Replacements in a nanobody directed at a tick AMP-binding enzyme C-terminal domain

Target, an AMP-binding enzyme C-terminal domain-containing protein from Ixodidae (possibly a single domain of it): MDNQVVPAEVEEILQQHPDVLQAAVVGIPHAEYGEAARAFVVLKEGVPLTTEAQVESKKRQLMEYMESLVSTPKQLHGGVEFVAAIPQTDTAKHNRRQLREAYLQKTDPESVLKETE

Starting nanobody: QVQLVESGGGLVQPGGSLRLSCAASGFTFSIFTMNWYRQVPGQGLEWVTSILTEGIAFYADSVKGRFTVSRDNPKSTVSLQMNSLKPEDTGVYYCMAQGLVRGGPEHWGQGTQVTVSS

Predicted complex (target, then binder):
Amino acid sequence: MDNQVVPAEVEEILQQHPDVLQAAVVGIPHAEYGEAARAFVVLKEGVPLTTEAQVESKKRQLMEYMESLVSTPKQLHGGVEFVAAIPQTDTAKHNRRQLREAYLQKTDPESVLKETE
Amino acid sequence: QVQLVESGGGLVQPGGSLRLSCAASGFTFSIFTMNWYRQVPGQGLEWVTSILTEGIAFYADSVKGRFTVSRDNPKSTVSLQMNSLKPEDTGVYYCMAQGLVRGGPEHWGQGTQVTVSS
Repeated sequence: MDNQVVPAEVEEILQQHPDVLQAAVVGIPHAEYGEAARAFVVLKEGVPLTTEAQVESKKRQLMEYMESLVSTPKQLHGGVEFVAAIPQTDTAKHNRRQLREAYLQKTDPESVLKETE
Repeated sequence: QVQLVESGGGLVQPGGSLRLSCAASGFTFSIFTMNWYRQVPGQGLEWVTSILTEGIAFYADSVKGRFTVSRDNPKSTVSLQMNSLKPEDTGVYYCMAQGLVRGGPEHWGQGTQVTVSS
């Protein structure tokens, strides 16, 4: 059966992590799982992210955190991206759609140009 | 010393194109979100676009479909391709680097003037 990402469930669990202020999760295409969770994470003030090593270590920490708490289909197989703020909209569903669209545009810029015509 | 230097501004006719560039030094560019803001005469500072560390980009509605932001992490540069320019795009365009943690460092360039006029 196809893997289905439930963004709100993953977001709630991520936001319980002591370093996480806010998370937005989107489903993205994945070769192995069909659909995989990708998280856009706002960390709390004071978390050290001033080196590439710290960034990679924190991504791994959050991925391992999810691995310890959720079944394989709900894990962050789509990766983690840190941001200082998630775009403000009136619903989390609209935020997820904008984030997913932006991700897909980056991965296929030729498709984006054709769509905007 | 941290430095962001914008270039590529100028005078262009409506419907024309410009490409802005921002060269960064003195910090680890690859772990900063890069932003373009503009100061339009008679208005406040307006967010134009952001590009995340891995290249995912977001745009203000007023520029979506006309502007394209890109970054080159090995060269520590961010670029803004501006097409179909309108008189209302006139302003000083600032490059801004924002750390990945809320309340973290913000670095600003000095700005480059873009004028869209006949």

The starting binder's CDR1 lay against target Thr50 to Val55. CDR2 covered a hydrophobic patch (target Phe40, Val83, Leu99, Ala102, Tyr103) bordered by Arg38, Lys59, Glu81 and Lys106, while CDR3 reached target Leu21, Glu45, Leu49, Phe82 and Ala84. Numbering is sequential along each chain, and replacements always refer to the binder. All structures and binding effects described here were computed, not measured.

1. Val101Ala + Gly103Lys altered CDR3, where Val101 had packed against target Glu45 and Leu49 and Gly103 had grazed Glu45. The predicted result was parity with the starting design, which remained the incumbent. Lys103 formed a salt bridge with target Glu45, whereas Ala101 kept only marginal contacts, so the two effects may have cancelled.

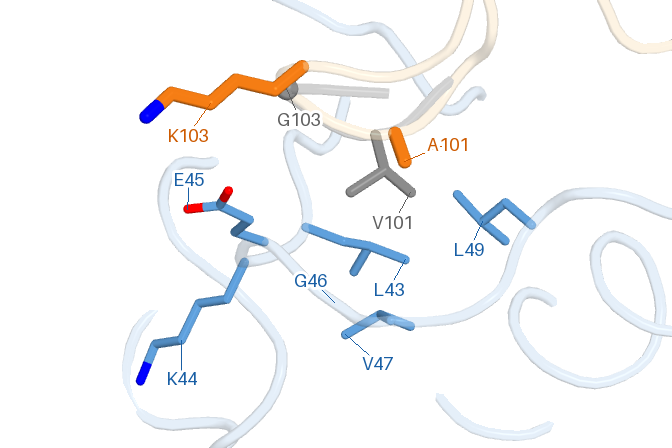
Val101Ala + Gly103Lys near target Glu45, Val47 and Leu49, with old side chains gray, new ones orange and target residues blue. These views use one predicted model apiece and draw its polar contacts as dashes; a bond that most other predictions lack is treated as absent in the text.

2. Phe58Leu + Arg102His replaced a ring resting on target Leu99 and Ala102 and an arginine lying against target Leu21. The target was predicted to be held more tightly, and this mutant became the incumbent. Leu58 retained the Leu99 contact, and His102 retained Leu21 while adding a backbone hydrogen bond to target Leu43. Better seating of CDR3 may have helped, although neither replacement was tested alone.

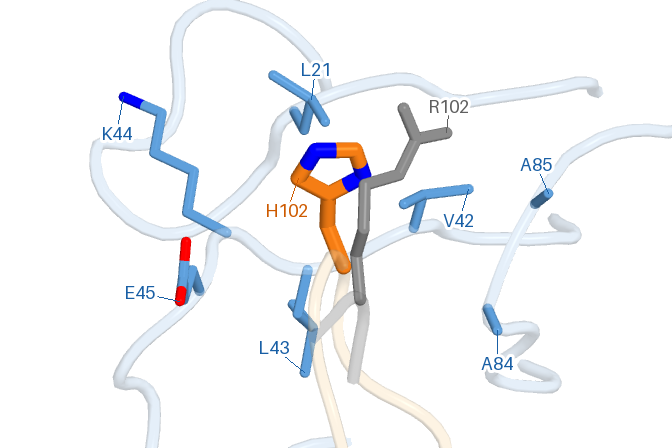
Arg102His beside target Leu21, Val42 and Leu43.

3. In Gln98Glu + Val101Ile + His102Lys, the outgoing residues had contacted, respectively, target Ala84; Leu43, Val47 and Leu49; and Leu21 and the Leu43 backbone. The mutant was expected to bind less avidly than the incumbent and was dropped. Glu98 kept Ala84 and Ile101 added target Glu45, but Lys102 lost both the packing and the hydrogen bond, a plausible source of the decline.

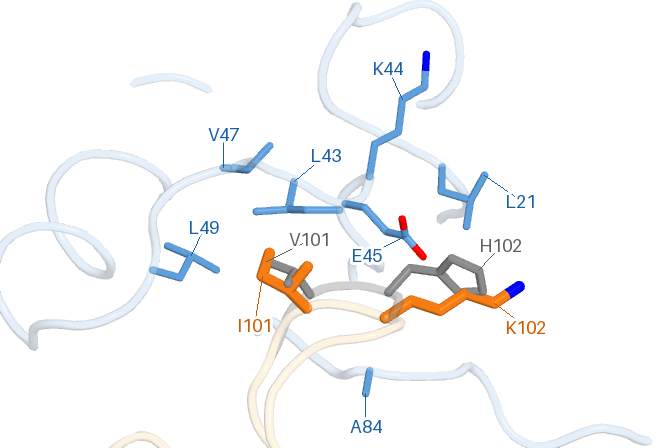
Val101Ile + His102Lys near target Leu21, Leu43, Glu45 and Leu49.

4. Ser30Tyr + His102Trp enlarged a serine hydrogen-bonded to target Glu52 and the histidine at target Leu21 and Leu43. In the prediction this was a loss for binding, and the incumbent stood. Trp102 preserved the histidine's contacts and added target Lys44. Tyr30, however, only packed on Glu52, which binder Ile31 no longer reached, suggesting that the cost arose in CDR1.

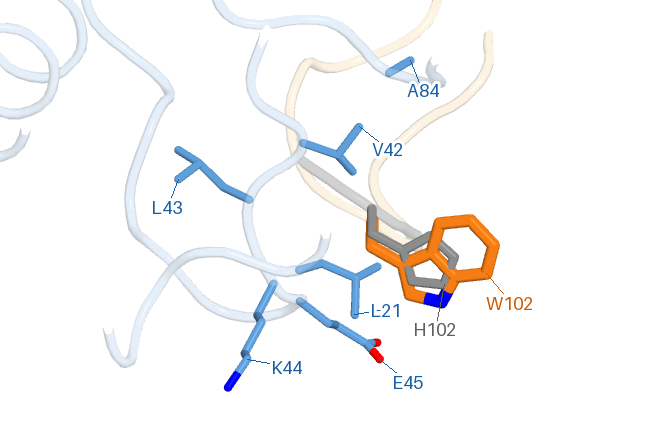
His102Trp beside target Leu21, Leu43 and Lys44.

5. Glu54Asp + Ile56Val + His102Pro again replaced the histidine, along with a glutamate salt-bridged to target Arg38 and Lys59 and an isoleucine on target Phe40, Ala102 and Tyr103. The computed result was a gain over the incumbent, and all three were carried forward. Asp54 kept only the Arg38 bridge, Val56 exchanged Phe40 for target Lys106, and Pro102 packed on target Val42 and Ala84. Binder Thr53 gained a backbone hydrogen bond to target Glu81. Shorter side chains may have let CDR2 settle closer, but the contributions could not be separated.

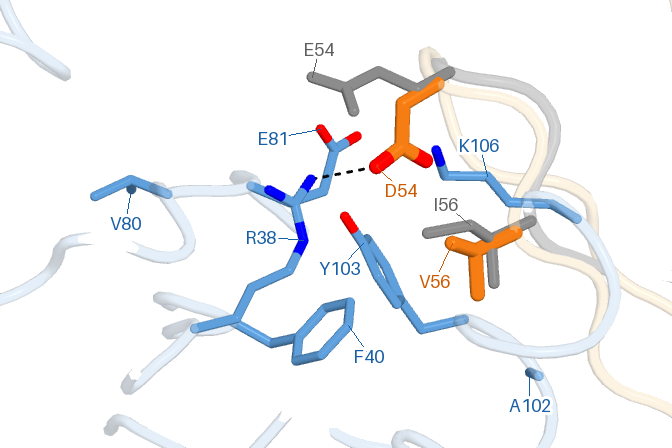
Glu54Asp + Ile56Val among target Arg38, Phe40, Glu81, Tyr103 and Lys106.

6. Asp54Arg + Gly99Leu reversed the charge facing target Arg38 and Glu81 and added a side chain where glycine had brushed target Ala84. The modelled hold on the target was far weaker, and the pair was rejected. No reliable binding mode emerged. Placing arginine opposite Arg38 was a likely cause, though Leu99 might also have distorted CDR3.

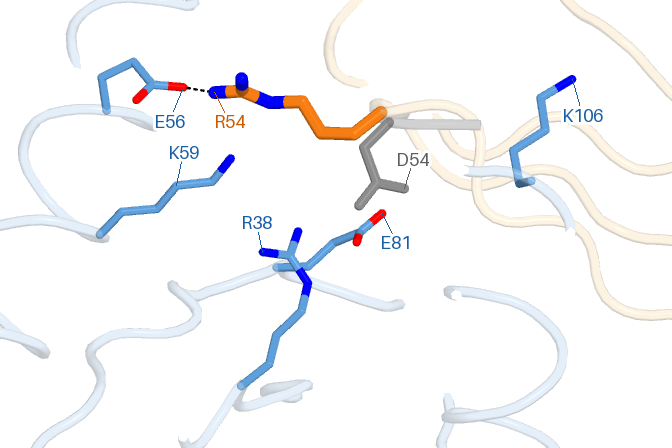
Asp54Arg near target Arg38, Lys59 and Glu81.

7. Leu58Gln + Gly103Leu changed a leucine packed on target Pro87 and Leu99 and a glycine at the edge of target Glu45. This mutant was predicted to bind much less avidly and was not kept. Gln58 lost Leu99, probably because a polar amide suited that hydrophobic surface poorly. Leu103 packed on Glu45, but binder Val101 lost that contact and Pro102 lost target Ala84.

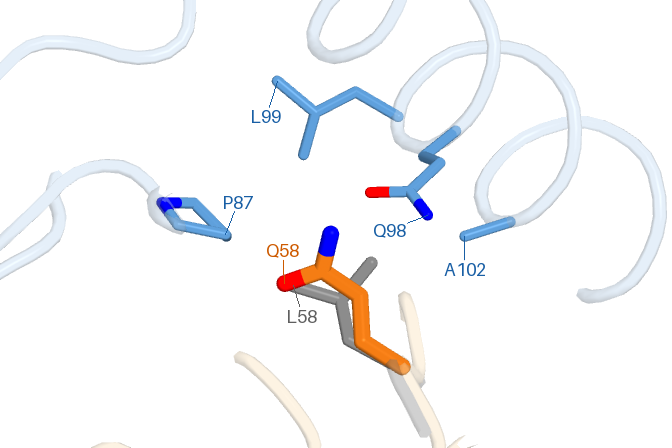
Leu58Gln beside target Pro87 and Leu99.

8. Phe32Tyr + Gln98Tyr + Pro102His involved a phenylalanine without stable target contact, a glutamine on target Ala84 and a proline on target Val42 and Ala84. The calculation indicated a large loss, leaving the incumbent in place. Tyr32 remained unengaged, Tyr98 reached only Ala84, and His102 made glancing contacts without its earlier hydrogen bond. Binder Leu100 and Val101 also lost packing, so a loosened CDR3 may have outweighed a new backbone hydrogen bond from binder Tyr59 to target Gln98.

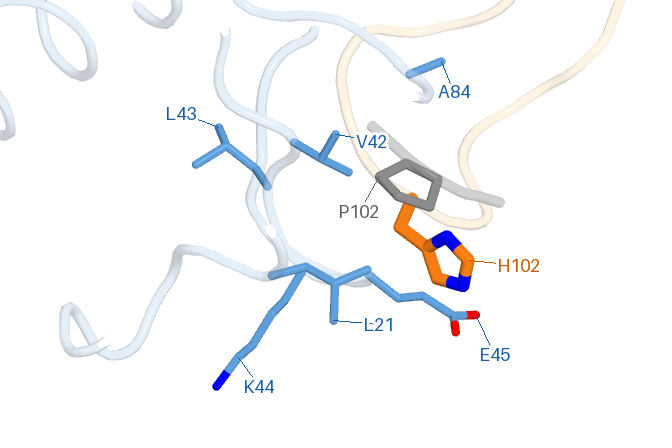
Pro102His near target Val42, Leu43, Glu45 and Ala84.

9. Asp54Arg + Leu100Val removed the aspartate paired with target Arg38 and shortened a leucine on target Leu49 and Phe82. The predicted outcome was a large loss relative to the incumbent, which was retained. Arg54 bridged to target Glu115 but sat near the like-charged Lys59, and binder Thr53 lost its hydrogen bonds to target Glu81. Val100 gave up Leu49 and gained a backbone bond to target Ala84. Together with mutant 6, this suggested that a positive charge at 54 disrupted CDR2 anchoring.

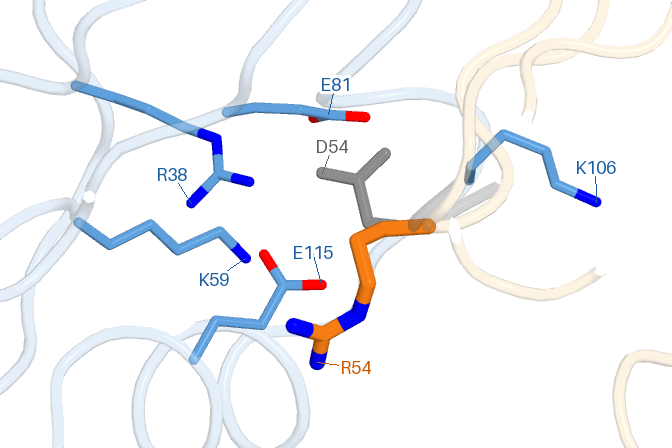
Asp54Arg among target Arg38, Lys59, Glu81 and Glu115.

10. Leu52Lys + Thr53Pro replaced a leucine on target Phe40, Glu81 and Val83 and the threonine hydrogen-bonded to Glu81. The target was expected to be held far more weakly, and neither replacement was adopted. The mutant could not be placed with confidence. Proline lacks both the hydroxyl and the backbone NH of threonine, and lysine would have brought charge onto a largely hydrophobic patch; either could have been responsible.

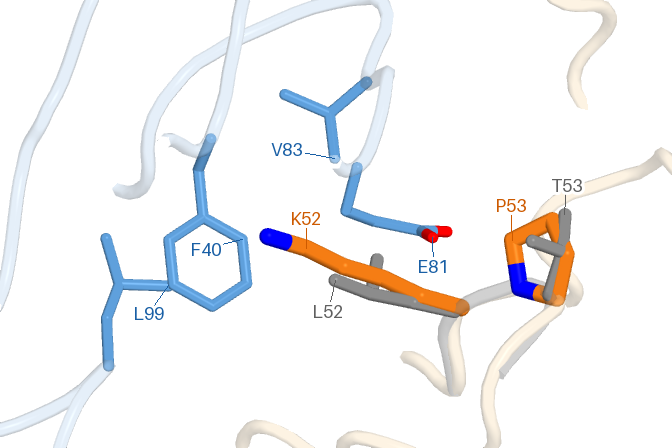
Leu52Lys + Thr53Pro, superposed on the incumbent's pose, near target Phe40, Glu81 and Val83.

11. Phe32Tyr + Leu52Thr + Gln98Tyr changed the unengaged phenylalanine, the leucine on target Phe40, Glu81 and Val83, and the glutamine on target Ala84. The mutant was predicted to bind more avidly and became the incumbent. Its pose shifted. Tyr32 hydrogen-bonded to the target backbone at Leu49, Thr50 and Thr51, and Tyr98 bonded to the Leu43 backbone while packing on Leu49, Phe82, Val83 and Ala84. Thr52 kept Phe40 and Glu81. In CDR1, Thr28 took over the bond to target Glu52 from Ser30, and Thr33 bonded to the target Phe82 backbone. Both tyrosines had been present in mutant 8, so their benefit apparently depended on the smaller Thr52, on retaining Pro102, or on both.

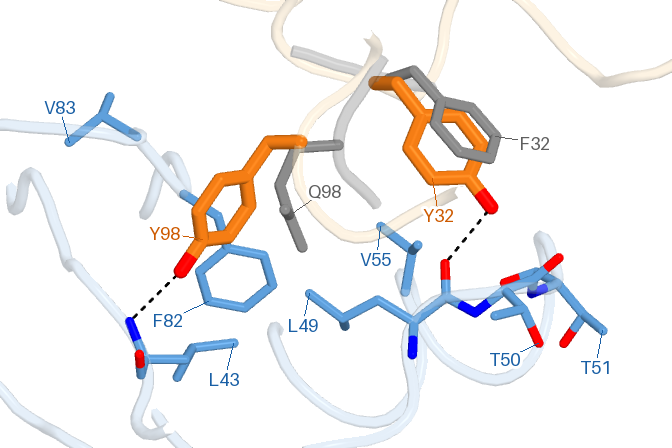
Gln98Tyr + Phe32Tyr near target Leu43, Leu49, Thr50, Thr51 and Phe82, with the previous binder superposed on the mutant's pose.

12. Ser30Tyr + Ile31His + Gly55Tyr replaced a serine grazing target Glu110, an isoleucine on target Glu52 and Val55, and a glycine backbone-bonded to target Thr107. This was a modelled loss for binding and was discarded. Tyr30 found no steady partner, and His31 traded Val55 for a hydrogen bond to target Glu56. Tyr55 lost the Thr107 bond and packed on target Asp108 and Pro109, apparently displacing binder framework residues Arg71 and Asn73 from Pro109.

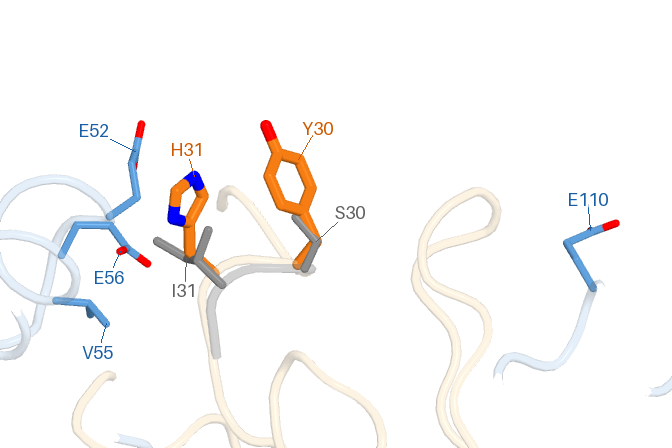
Ile31His + Ser30Tyr near target Glu52, Val55, Glu56 and Glu110.

13. Ile31Met + Thr33His + Gly55Asn changed the same isoleucine and glycine, plus a threonine that had bonded to the target Phe82 backbone and packed on Val83. The computed result fell far below the incumbent, which was kept. No dependable pose was found. The bulkier His33 may have crowded the target strand, or Asn55 may have disturbed the CDR2 turn.

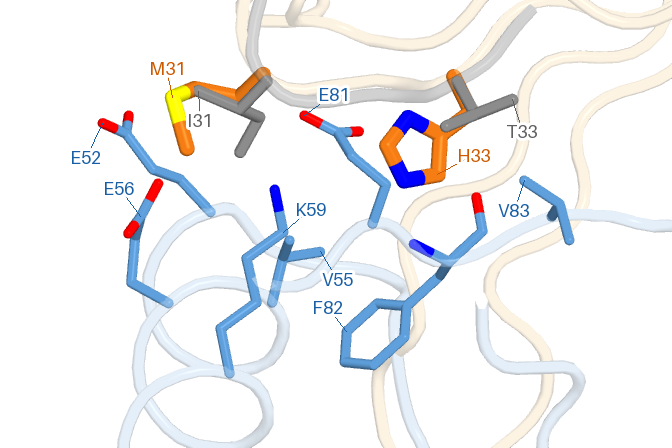
Ile31Met + Thr33His, superposed on the incumbent's pose, near target Glu52, Val55, Phe82 and Val83.

14. Thr28Ile + Gly55Arg replaced the threonine hydrogen-bonded to target Glu52 and the glycine bonded to target Thr107. A weaker hold on the target was predicted, and the incumbent stayed. Ile28, lacking a hydroxyl, only packed on Glu52, and Arg55 merely skimmed target Lys106. As in mutant 12, the Thr107 bond and the framework contacts with target Pro109 disappeared, implying little room for a side chain at 55.

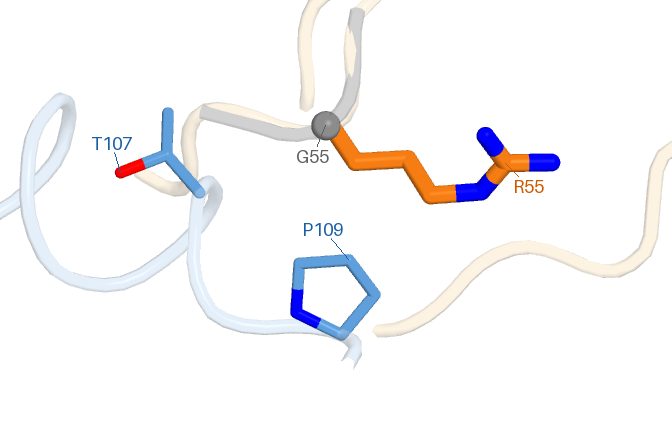
Gly55Arg beside target Thr107 and Pro109.

15. Gly55Arg + Leu58Asp + Leu100Ala altered that glycine, a leucine now contacting target Phe40, Val83, Pro87 and Leu99, and a leucine on target Thr50. The mutant was expected to bind far less avidly and was set aside. Its placement was too uncertain to assign contacts. Burying a carboxylate in the hydrophobic patch was probably costly, consistent with mutant 7, although the other replacements may have contributed.

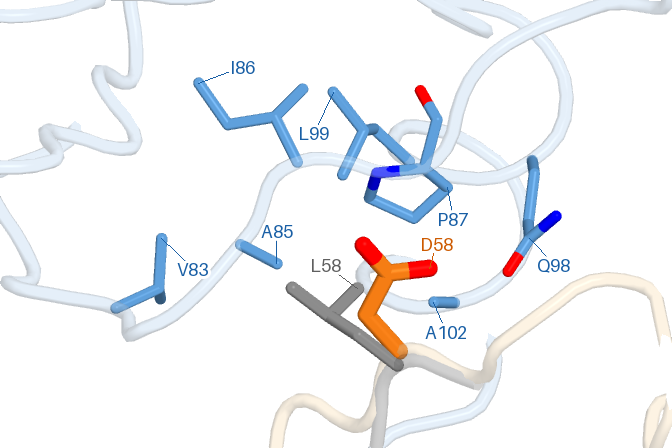
Leu58Asp, superposed on the incumbent's pose, near target Val83, Pro87 and Leu99.

16. Val56Tyr + Leu58Tyr + Tyr98Ile replaced a valine on target Phe40, Ala102, Tyr103 and Lys106, the neighboring leucine on the hydrophobic patch, and the tyrosine bonded to target Leu43. The prediction was a large loss, and the mutant was rejected. In a different pose, Tyr56 lay on target Arg38 and Glu81, Tyr58 kept only Pro87, and Ile98 had no stable contact. The two rings were probably too large for the patch together, while CDR3 had lost its main anchor.

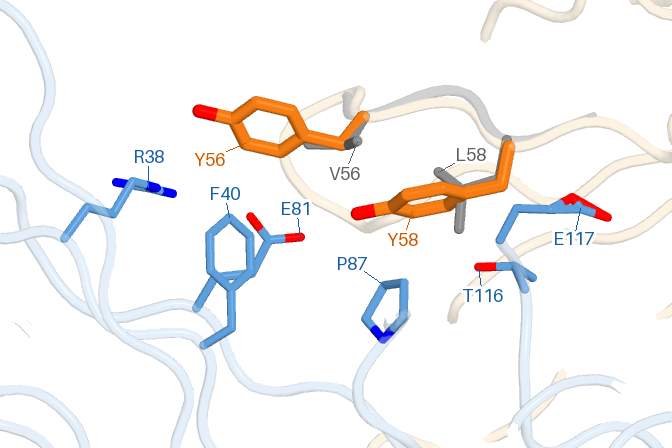
Leu58Tyr + Val56Tyr near target Arg38, Phe40, Glu81 and Pro87, with the incumbent superposed on the mutant's pose.

The best design overall was mutant 11, carrying Phe32Tyr + Leu52Thr + Glu54Asp + Ile56Val + Phe58Leu + Gln98Tyr + Arg102Pro. It was predicted to bind far better than the starting nanobody, with a confidently modelled interface.

Final sequence: QVQLVESGGGLVQPGGSLRLSCAASGFTFSIYTMNWYRQVPGQGLEWVTSITTDGVALYADSVKGRFTVSRDNPKSTVSLQMNSLKPEDTGVYYCMAYGLVPGGPEHWGQGTQVTVSS

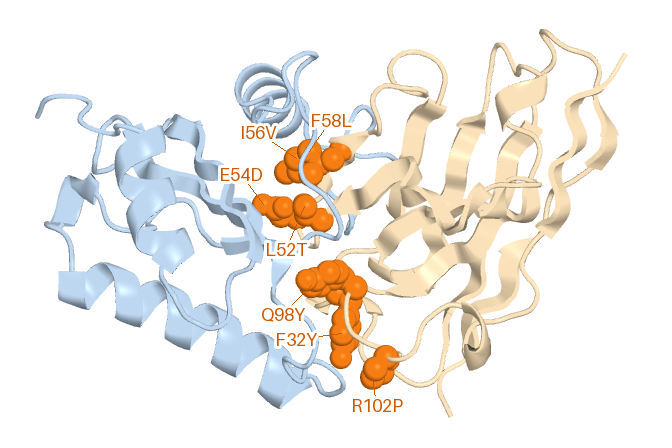
The whole final complex, with the target pale blue, the binder pale orange and side chains that differ from the start as orange spheres.

For this target, the predictions favored a compact CDR2: threonines at binder positions 52 and 53 against target Glu81, aspartate at 54 for target Arg38, glycine at 55 against target Thr107, and modest aliphatic side chains at 56 and 58 on the patch around target Phe40 and Leu99. With Thr52 and Pro102 present, they favored tyrosines at 32 and 98, which combined packing with hydrogen bonds to the target backbone. Binder Thr28, Ile31 and Thr33 completed the CDR1 contacts, and framework residues 71 to 74 lay along the target's Pro109 loop.

Predicted binding declined in mutants with arginine at 54, a side chain at 55, a polar or charged residue at 58, paired aromatics at 56 and 58, tyrosine at 30, or lysine at 52 with proline at 53. Because every mutant combined replacements, these preferences remained inferences about combinations rather than isolated effects.